Side-chain changes in a minibinder against YbeY

The target is the endoribonuclease YbeY from Pseudomonadota, with this sequence: MNEIAIQRQVSAKGLPSPASLRSFALAALPKRFGELTIRIVDESESHALNKHYRGKDKPTNVLSFQGDAALREAVLGDLVICAPVVAREAVEQNKTARAHWAHLVVHGCLHLQGYDHEQEPEAGAMEAREVRILEKLGFANPYQ

The starting design, a 64-residue minibinder, is: MKRRFGVSQGIPAAIIYYWPELSEAQRAEIEALLREYRGLEVSPANIGRAKEILRRLRRILSKN

Co-folded model of the target and the binder:
């Protein structure tokens, strides 16, 4: 079942359209995938989730929550993306907001599939895959 | 010993975050859904129901 649900808990102002967000995710997903939810939140919800699940007392740009292994063919998992953090990071990094959204959605989708960036050489393989996907979408390499 | 489905970590935290804003009916529905989800054995027969429970929880936790 190839569903991508978009849940927006913030204003749509400055965000990519739902169609754009789906296209970014589709570029990073196999032809068959379990249901993905992309939940777009403010700093308060991101902060609460990051503190509860990661022990970090601050908001963060994206959190990925894998579905249970027994469900993964039916439910891939959730991405929780903090729109204010994404906007701020895009400015700080001299990127368009659209480019930064694409990167974080692609990154999160790869994480949900079990790619790991915490250890070499897996981190290098994940980044190389991200770069290839983003280039096909028309975006520059975010790791330069 | 019976294995149970895990809940996506994002859904439980959103429950905590939104709890004060939820109605009594919404809170009761969430509690019933979570109780059912935690009672499901991991099996092919239960995958569909587990997925539907998670969809319902996400819907309740959505702003609209």
């Amino acid at each position: 079942m190839n569903e991508i649900a978009i849940q927006r808990q913030v204003s749509a102002k400055g965000l990519p359209s739902p169609a754009s967000l789906r296209s970014f995710a589709l570029a990073a997903l196999p032809k068959r995938f379990g249901e993905l939810t992309i939940r777009i939140v403010d700093e308060s919800e991101s902060h609460a989730l990051n503190k509860h699940y990661r022990g970090k007392d601050k908001p963060t740009n994206v959190l990925s929550f894998q579905g249970d292994a027994a469900l993964r063919e039916a439910v891939l998992g959730d991405l929780v993306i903090c729109a204010p953090v994404v906007a701020r990071e895009a400015v700080e990094q001299n990127k368009t907001a659209r480019a930064h959204w694409a990167h974080l959605v692609v990154h999160g989708c790869l994480h949900l599939q079990g790619y790991d960036h915490e250890q070499e050489p897996e981190a290098g393989a994940m980044e190389a895959r991200e770069v290839r996907i983003l280039e096909k979408l028309g975006f520059a390499n975010p790791y330069q | 010993m019976k294995r149970r489905f895990g809940v996506s970590q994002g859904i439980p935290a959103a429950i905590i975050y939104y709890w004060p804003e939820l109605s009594e009916a919404q809170r009761a529905e969430i509690e019933a859904l979570l109780r059912e989800y935690r009672g499901l054995e991991v099996s092919p027969a239960n995958i569909g129901r587990a997925k539907e429970i998670l969809r319902r929880l996400r819907r309740i936790l959505s702003k609209n």

All structures and binding effects described here are computed predictions, and none has been measured.

The first variant puts asparagine in place of the binder's Arg58. In the starting design, which serves as the baseline, this arginine forms a salt bridge with the target's Asp78, packs against and hydrogen-bonds to Thr37, and makes a backbone hydrogen bond to Gln7. The variant ranks lower, and its position on the target is uncertain. Asparagine is short and neutral, so it probably cannot replace a long, charged side chain that reaches an aspartate.

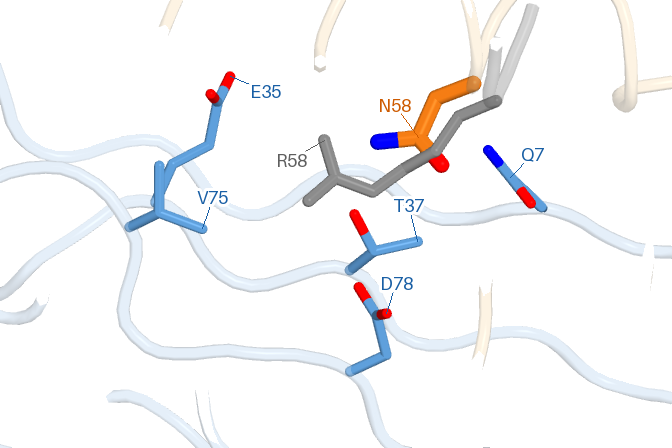
Asparagine (orange) in place of the binder's Arg58 (gray), with the target's Gln7, Glu35, Thr37, Val75 and Asp78 in blue. Throughout, dashed lines are the polar contacts of just the one model drawn; the text follows the consensus of the predictions, so the two can differ.

Next, the binder takes glycine in place of Arg4, isoleucine in place of Arg55 and alanine in place of Arg58. Arg4 has no consistent contact, whereas Arg55 pairs with the target's Glu3 and Glu35, and Arg58 with Asp78. These changes are predicted to impair binding. No reliable model of the complex emerges. Losing positive charges opposite acidic residues is a plausible cause, though the three effects cannot be separated.

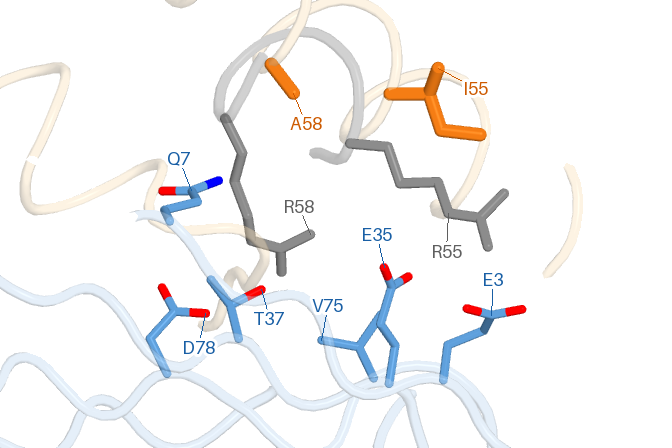
Isoleucine and alanine in place of the binder's Arg55 and Arg58, near the target's Glu3, Glu35, Thr37 and Asp78.

Histidine now goes in place of Phe5, a binder loop residue that lies against the target's Ala70 and Leu71. This variant is predicted to bind better and becomes the baseline. The histidine itself holds no steady contact. Elsewhere, binder Ala14 meets the target's Arg39 and binder Ile16 meets Leu49 and Tyr53, while binder Gly6 and Gln9 lose contacts. The gain may come from this rearrangement, but the contacts do not clearly explain it.

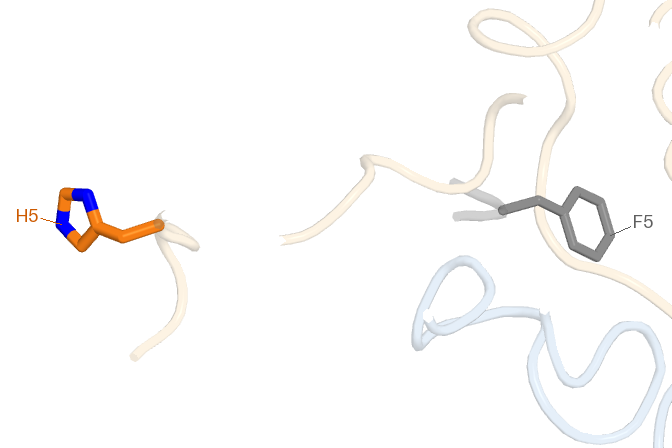
Histidine in place of the binder's Phe5, with the old binder laid onto the new pose and no target residue close enough to draw.

Another variant has methionine in place of the binder's Gln9, which only grazes the target's Asp68, and isoleucine in place of Leu61, which makes a backbone hydrogen bond to the target's Arg39. It ranks far lower, with no dependable placement on the target. Isoleucine branches close to the backbone and might disturb that bond at the end of the binder's third helix, but neither change is tested alone.

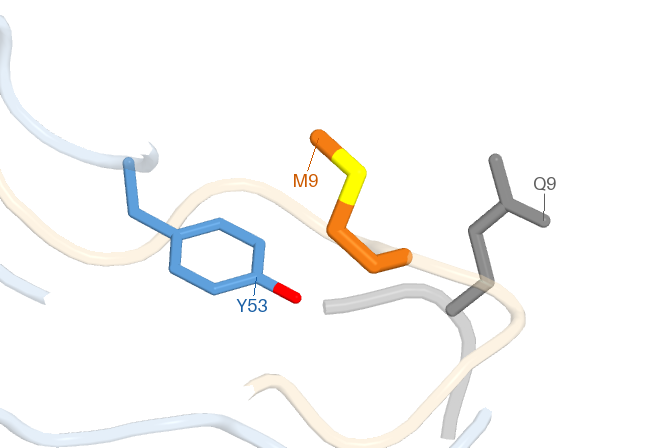
Methionine in place of the binder's Gln9 near the target's Tyr53, with the variant laid onto the earlier design's pose.

Consider leucine in place of Gly10, in the binder's first helix, where the glycine merely brushes the target's Gln66, Gly67 and Asp68. The change is predicted to diminish binding and is not kept. The binder shifts, and the leucine settles against the target's Leu49, Phe65, Asp78 and Val80, a largely hydrophobic patch. Meanwhile binder Ala14 loses Arg39 and binder Ile16 loses Leu49. Perhaps the shift costs the rest of the helix more than the leucine gains.

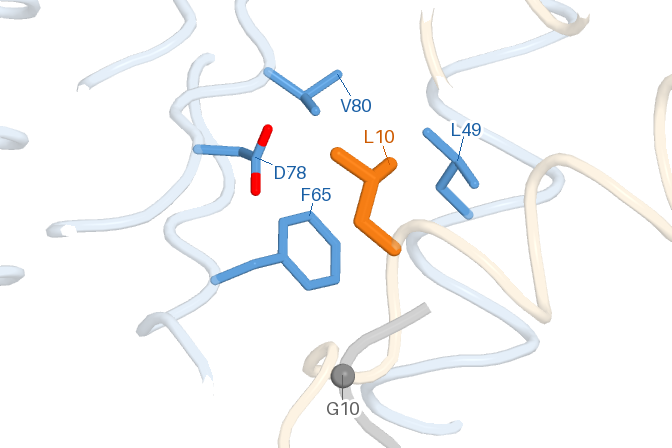
Leucine in place of the binder's Gly10, with the old binder laid onto the new pose beside the target's Leu49, Phe65, Asp78 and Val80.

Leucine in place of Gly10 is then combined with leucine in place of Ala14 and aspartate in place of Asn64. In the baseline, Gly10 has only its glancing contacts, Ala14 rests on the target's Arg39, and Asn64 skims the target's Gln9. The combination is predicted to boost binding greatly, and all three changes enter the baseline. The binder again shifts, with Leu10 on the same patch, but now Leu14 reaches both Arg39 and Leu49 of the target. Asp64 has no lasting contact. The two leucines sit about one helical turn apart and may together fill a surface that one fills poorly. Since Leu10 alone ranks lower, the gain needs at least one of its companions.

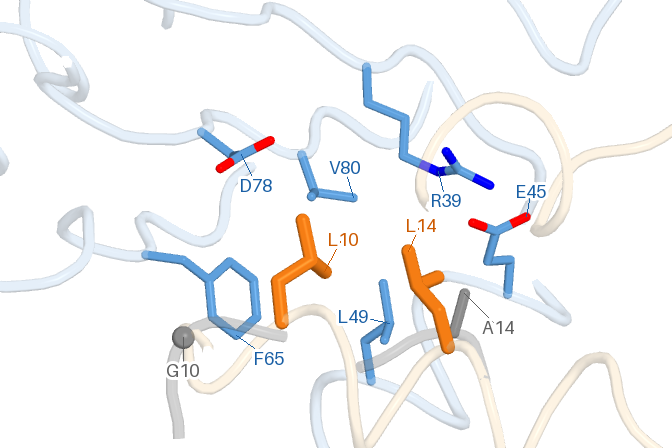
Leucines in place of the binder's Gly10 and Ala14, with the old binder laid onto the new pose beside the target's Arg39, Leu49, Phe65 and Val80.

The following variant gives the binder methionine in place of Gly6, threonine in place of Leu10 and glutamate in place of Tyr17. Gly6 makes a backbone hydrogen bond to the target's Asp68, and Leu10 covers the hydrophobic patch. Tyr17 lies along the target's Ser44, Glu45 and Ala48, hydrogen-bonding to Ser44 and the backbone of Glu45. The variant is predicted to bind much worse, and its binding mode is unresolved. Threonine offers less nonpolar surface, and glutamate would put a negative charge near Glu45, so either could contribute.

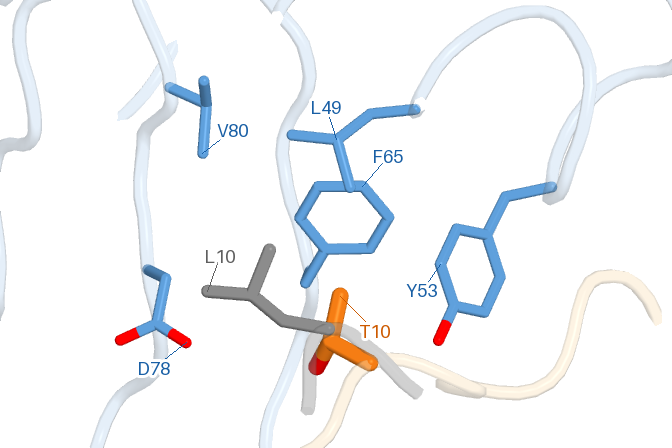
Threonine in place of the binder's Leu10, near the target's Leu49, Tyr53, Phe65, Asp78 and Val80.

Now the binder receives asparagine in place of Tyr18, phenylalanine in place of Lys51 and glutamate in place of Arg59. Tyr18 hydrogen-bonds to the target's Arg39 and Glu45, Lys51 lies against Glu35 and Val75, and Arg59 hardly reaches Gln7. The result ranks much lower. Asn18 loses both hydrogen bonds, Phe51 keeps the packing and adds Ala74, and Glu59 stays marginal. Likely costs are the lost reach of the tyrosine and the removal of positive charge near an acidic surface.

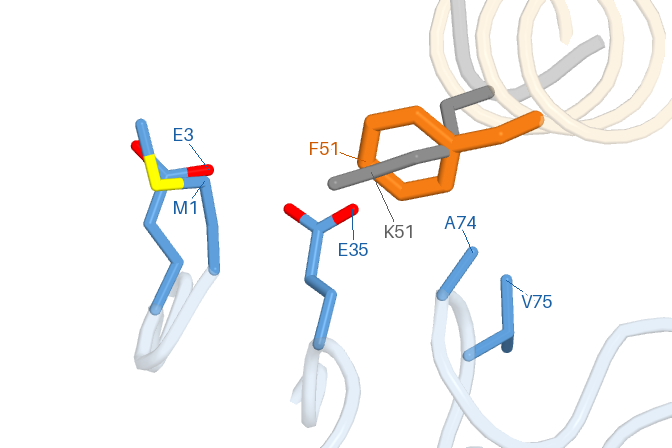
Phenylalanine in place of the binder's Lys51, near the target's Glu3, Glu35, Ala74 and Val75.

The next changes to the binder are phenylalanine in place of His5 and asparagine in place of Arg59. In this baseline His5 hydrogen-bonds to the target's Asp68 and touches Leu71, while Arg59 has only its faint contact with Gln7. The pair is predicted to improve binding and is carried forward. Phe5 again covers Ala70 and Leu71, and Asn59 hydrogen-bonds to Gln7. Binder Lys51 gains a salt bridge to Glu3, and binder Ser62 and Asp64 gain hydrogen bonds to the target's Gln9 and the backbone of Arg8. Position 5 has thus gone both ways in improved variants. Its preference may depend on the pose, or Asn59 may supply this gain.

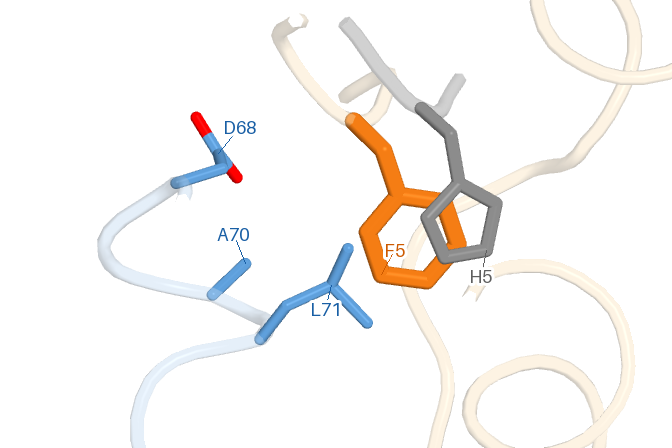
Phenylalanine in place of the binder's His5, near the target's Asp68, Ala70 and Leu71.

Lysine in place of the binder's Leu10 alters the residue lying on the target's Leu49, Phe65, Asp78 and Val80. Binding is predicted to be much worse. The lysine forms a salt bridge with Asp78 but loses Leu49, and binder Arg58 gives up its own bridge to Asp78, pairing with Glu35 instead. The lysine therefore seems to compete for an occupied partner while bringing a charge into mostly nonpolar surroundings. A new salt bridge need not be a net gain.

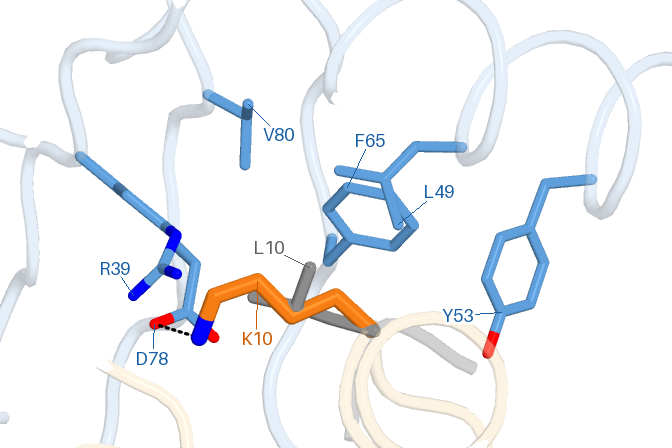
Lysine in place of the binder's Leu10, near the target's Leu49, Phe65, Asp78 and Val80.

A further variant puts valine in place of the binder's Ile16, phenylalanine in place of Tyr18 and asparagine in place of Ala50. Ile16 just grazes the target's His52, Tyr18 bonds to Arg39 and Glu45, and Ala50 touches Leu71. Together the changes are predicted to impair binding severely. Phe18 still lies on Glu45 but, lacking a hydroxyl, makes neither hydrogen bond. Val16 remains peripheral, Asn50 sets a polar group against Leu71, and binder residues 59, 62 and 64 lose hydrogen bonds. Both the missing hydroxyl and the larger residue at 50 are reasonable suspects.

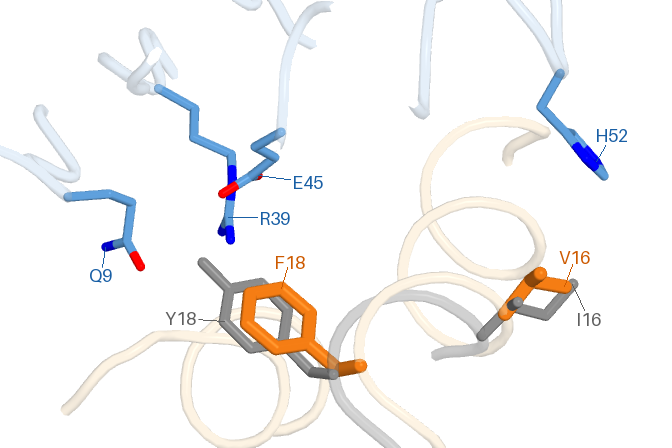
Phenylalanine and valine in place of the binder's Tyr18 and Ile16, near the target's Arg39, Glu45 and His52.

The binder next carries tyrosine in place of Gly6, aspartate in place of Ser62 and tyrosine in place of Asp64. The old residues hydrogen-bond, respectively, to the target's Asp68, its Gln9 and the backbone of its Arg8. This variant ranks lower. Tyr6 and Asp62 retain their bonds, and Tyr64 spreads along the target from Arg8 to Ser11, though binder Asn59 loses Gln7. The contacts do not readily explain the decline, a reminder that touching more of the target is not enough.

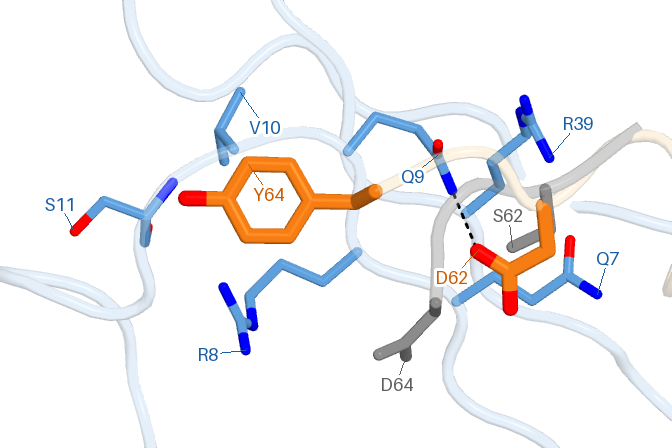
Aspartate and tyrosine in place of the binder's Ser62 and Asp64, with the old binder laid onto the new pose beside the target's Gln7 through Ser11.

Take leucine in place of the binder's Ala13, isoleucine in place of Leu14 and valine in place of Ala50. Ala13 touches the target's His52, Leu14 spans Arg39 and Leu49, and Ala50 meets Leu71. The set is predicted to diminish binding sharply. Leu13 adds Leu49 and Tyr53, and Val50 keeps Leu71, but Ile14 no longer reaches Arg39, and binder Tyr18 loses its bond to that arginine. Extra bulk and altered branching may spoil a close fit, even though every side chain stays hydrophobic.

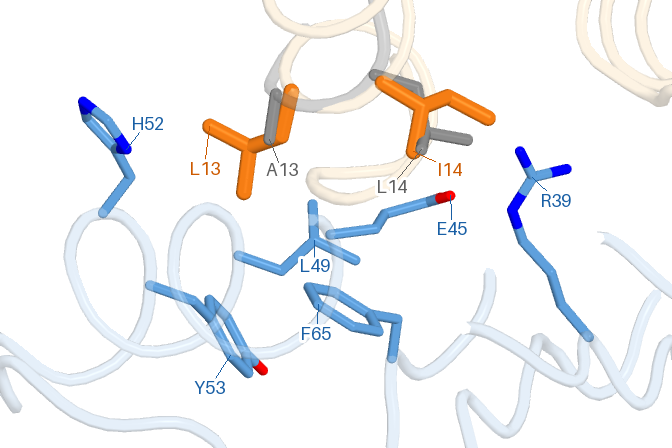
Leucine and isoleucine in place of the binder's Ala13 and Leu14, near the target's Arg39, Leu49, His52 and Tyr53.

Phenylalanine goes in place of the binder's Gln9, which now lies against the target's Tyr53 and Phe65. The variant ranks about the same, and the baseline stands. The ring touches the same two residues, suggesting that this site accepts an aromatic side chain without rewarding it.

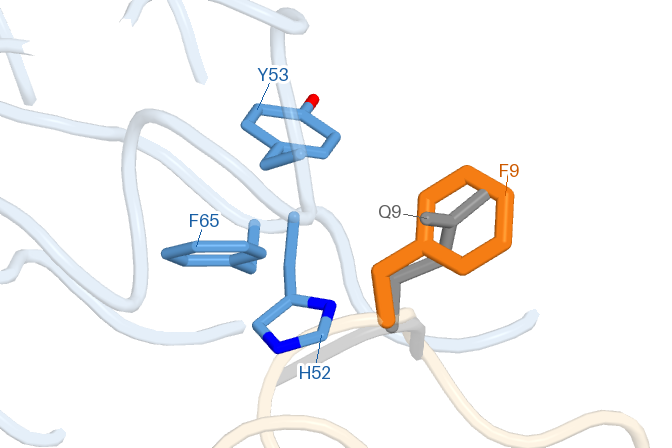
Phenylalanine in place of the binder's Gln9, near the target's His52, Tyr53 and Phe65.

Another binder has leucine in place of both Ala50 and Arg58, and glycine in place of Asp64. Ala50 touches the target's Leu71, Arg58 pairs with Asp78, and Asp64 lies on Gln7 and Arg8. It ranks far below the baseline. Leu58 makes only faint contacts, and Gly64 has no steady ones. Leu50 still meets Leu71, but binder Phe5 loses Ala70 and Leu71, perhaps through crowding. The missing salt bridge is another likely cost, consistent with the earlier replacements of Arg58.

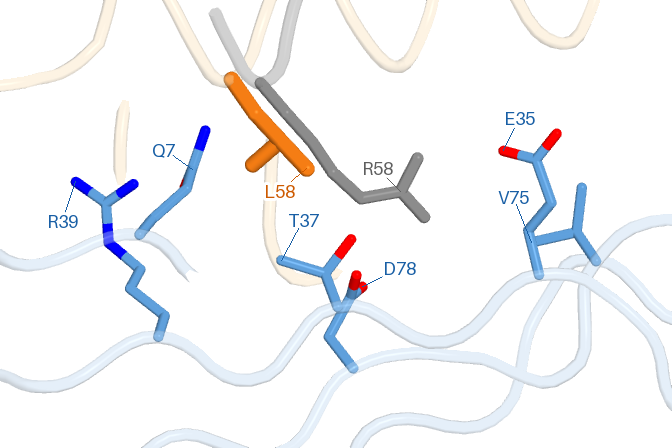
Leucine in place of the binder's Arg58, near the target's Gln7, Thr37, Arg39 and Asp78.

Then come arginine in place of the binder's Gly6, proline in place of Gln9 and alanine in place of Ile16. Gly6 bonds through its backbone to the target's Asp68, Gln9 rests on Tyr53 and Phe65, and Ile16 skims His52. Predicted binding is essentially unchanged, and the changes are not adopted. Each new residue keeps its predecessor's contacts. A backbone bond can survive a change of side chain, and proline is often tolerated at the start of a helix, although offsetting effects remain possible.

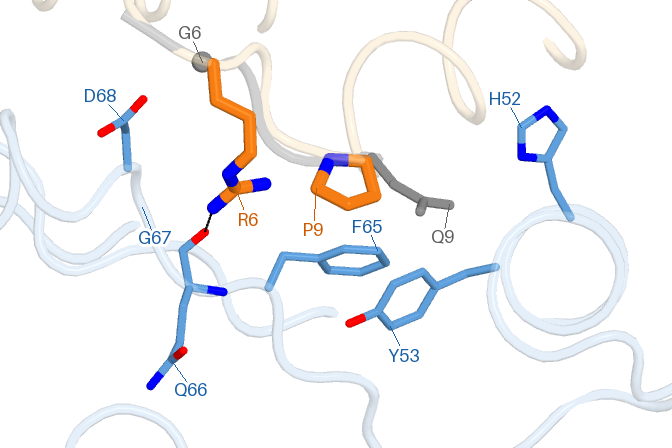
Proline and arginine in place of the binder's Gln9 and Gly6, near the target's Tyr53, Phe65 and Asp68.

The best design overall is the baseline with Leu10, Leu14, Asn59 and Asp64, and with the original Phe5 restored. It ranks far higher than the start, and its interface is modelled with confidence. Its sequence is: MKRRFGVSQLIPALIIYYWPELSEAQRAEIEALLREYRGLEVSPANIGRAKEILRRLRNILSKD

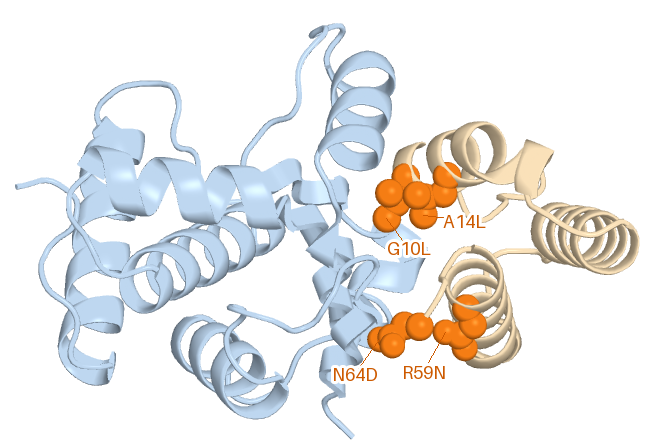
The whole final complex, with the target pale blue, the binder pale orange and the side chains that differ from the start as orange spheres.

For this target, the predictions favor leucines at binder positions 10 and 14 together, covering the target's Leu49, Phe65, Val80 and Arg39. Leucine at 10 without its companion changes is disfavored, as is lysine there. Further along that helix, the predictions favor keeping Tyr17 and Tyr18, whose rings and hydroxyls engage the target around Ser44, Glu45 and Arg39, although both were changed only alongside other residues.

On the binder's third helix, they favor arginine at 58 facing the target's Asp78 and, on less direct evidence, positive residues at 51 and 55 facing Glu3 and Glu35. Asn59 and the polar tail supply modelled hydrogen bonds to the target's Gln7 through Gln9. Near the target's Ala70 and Leu71, the favored design has phenylalanine at 5 and a small alanine at 50. Binder positions 6, 9 and 16 appear comparatively tolerant in this pose. The predictions argue for avoiding the loss of these charges or hydroxyls, and for caution about added bulk at 13 and 50, since every variant enlarging them ranks much lower.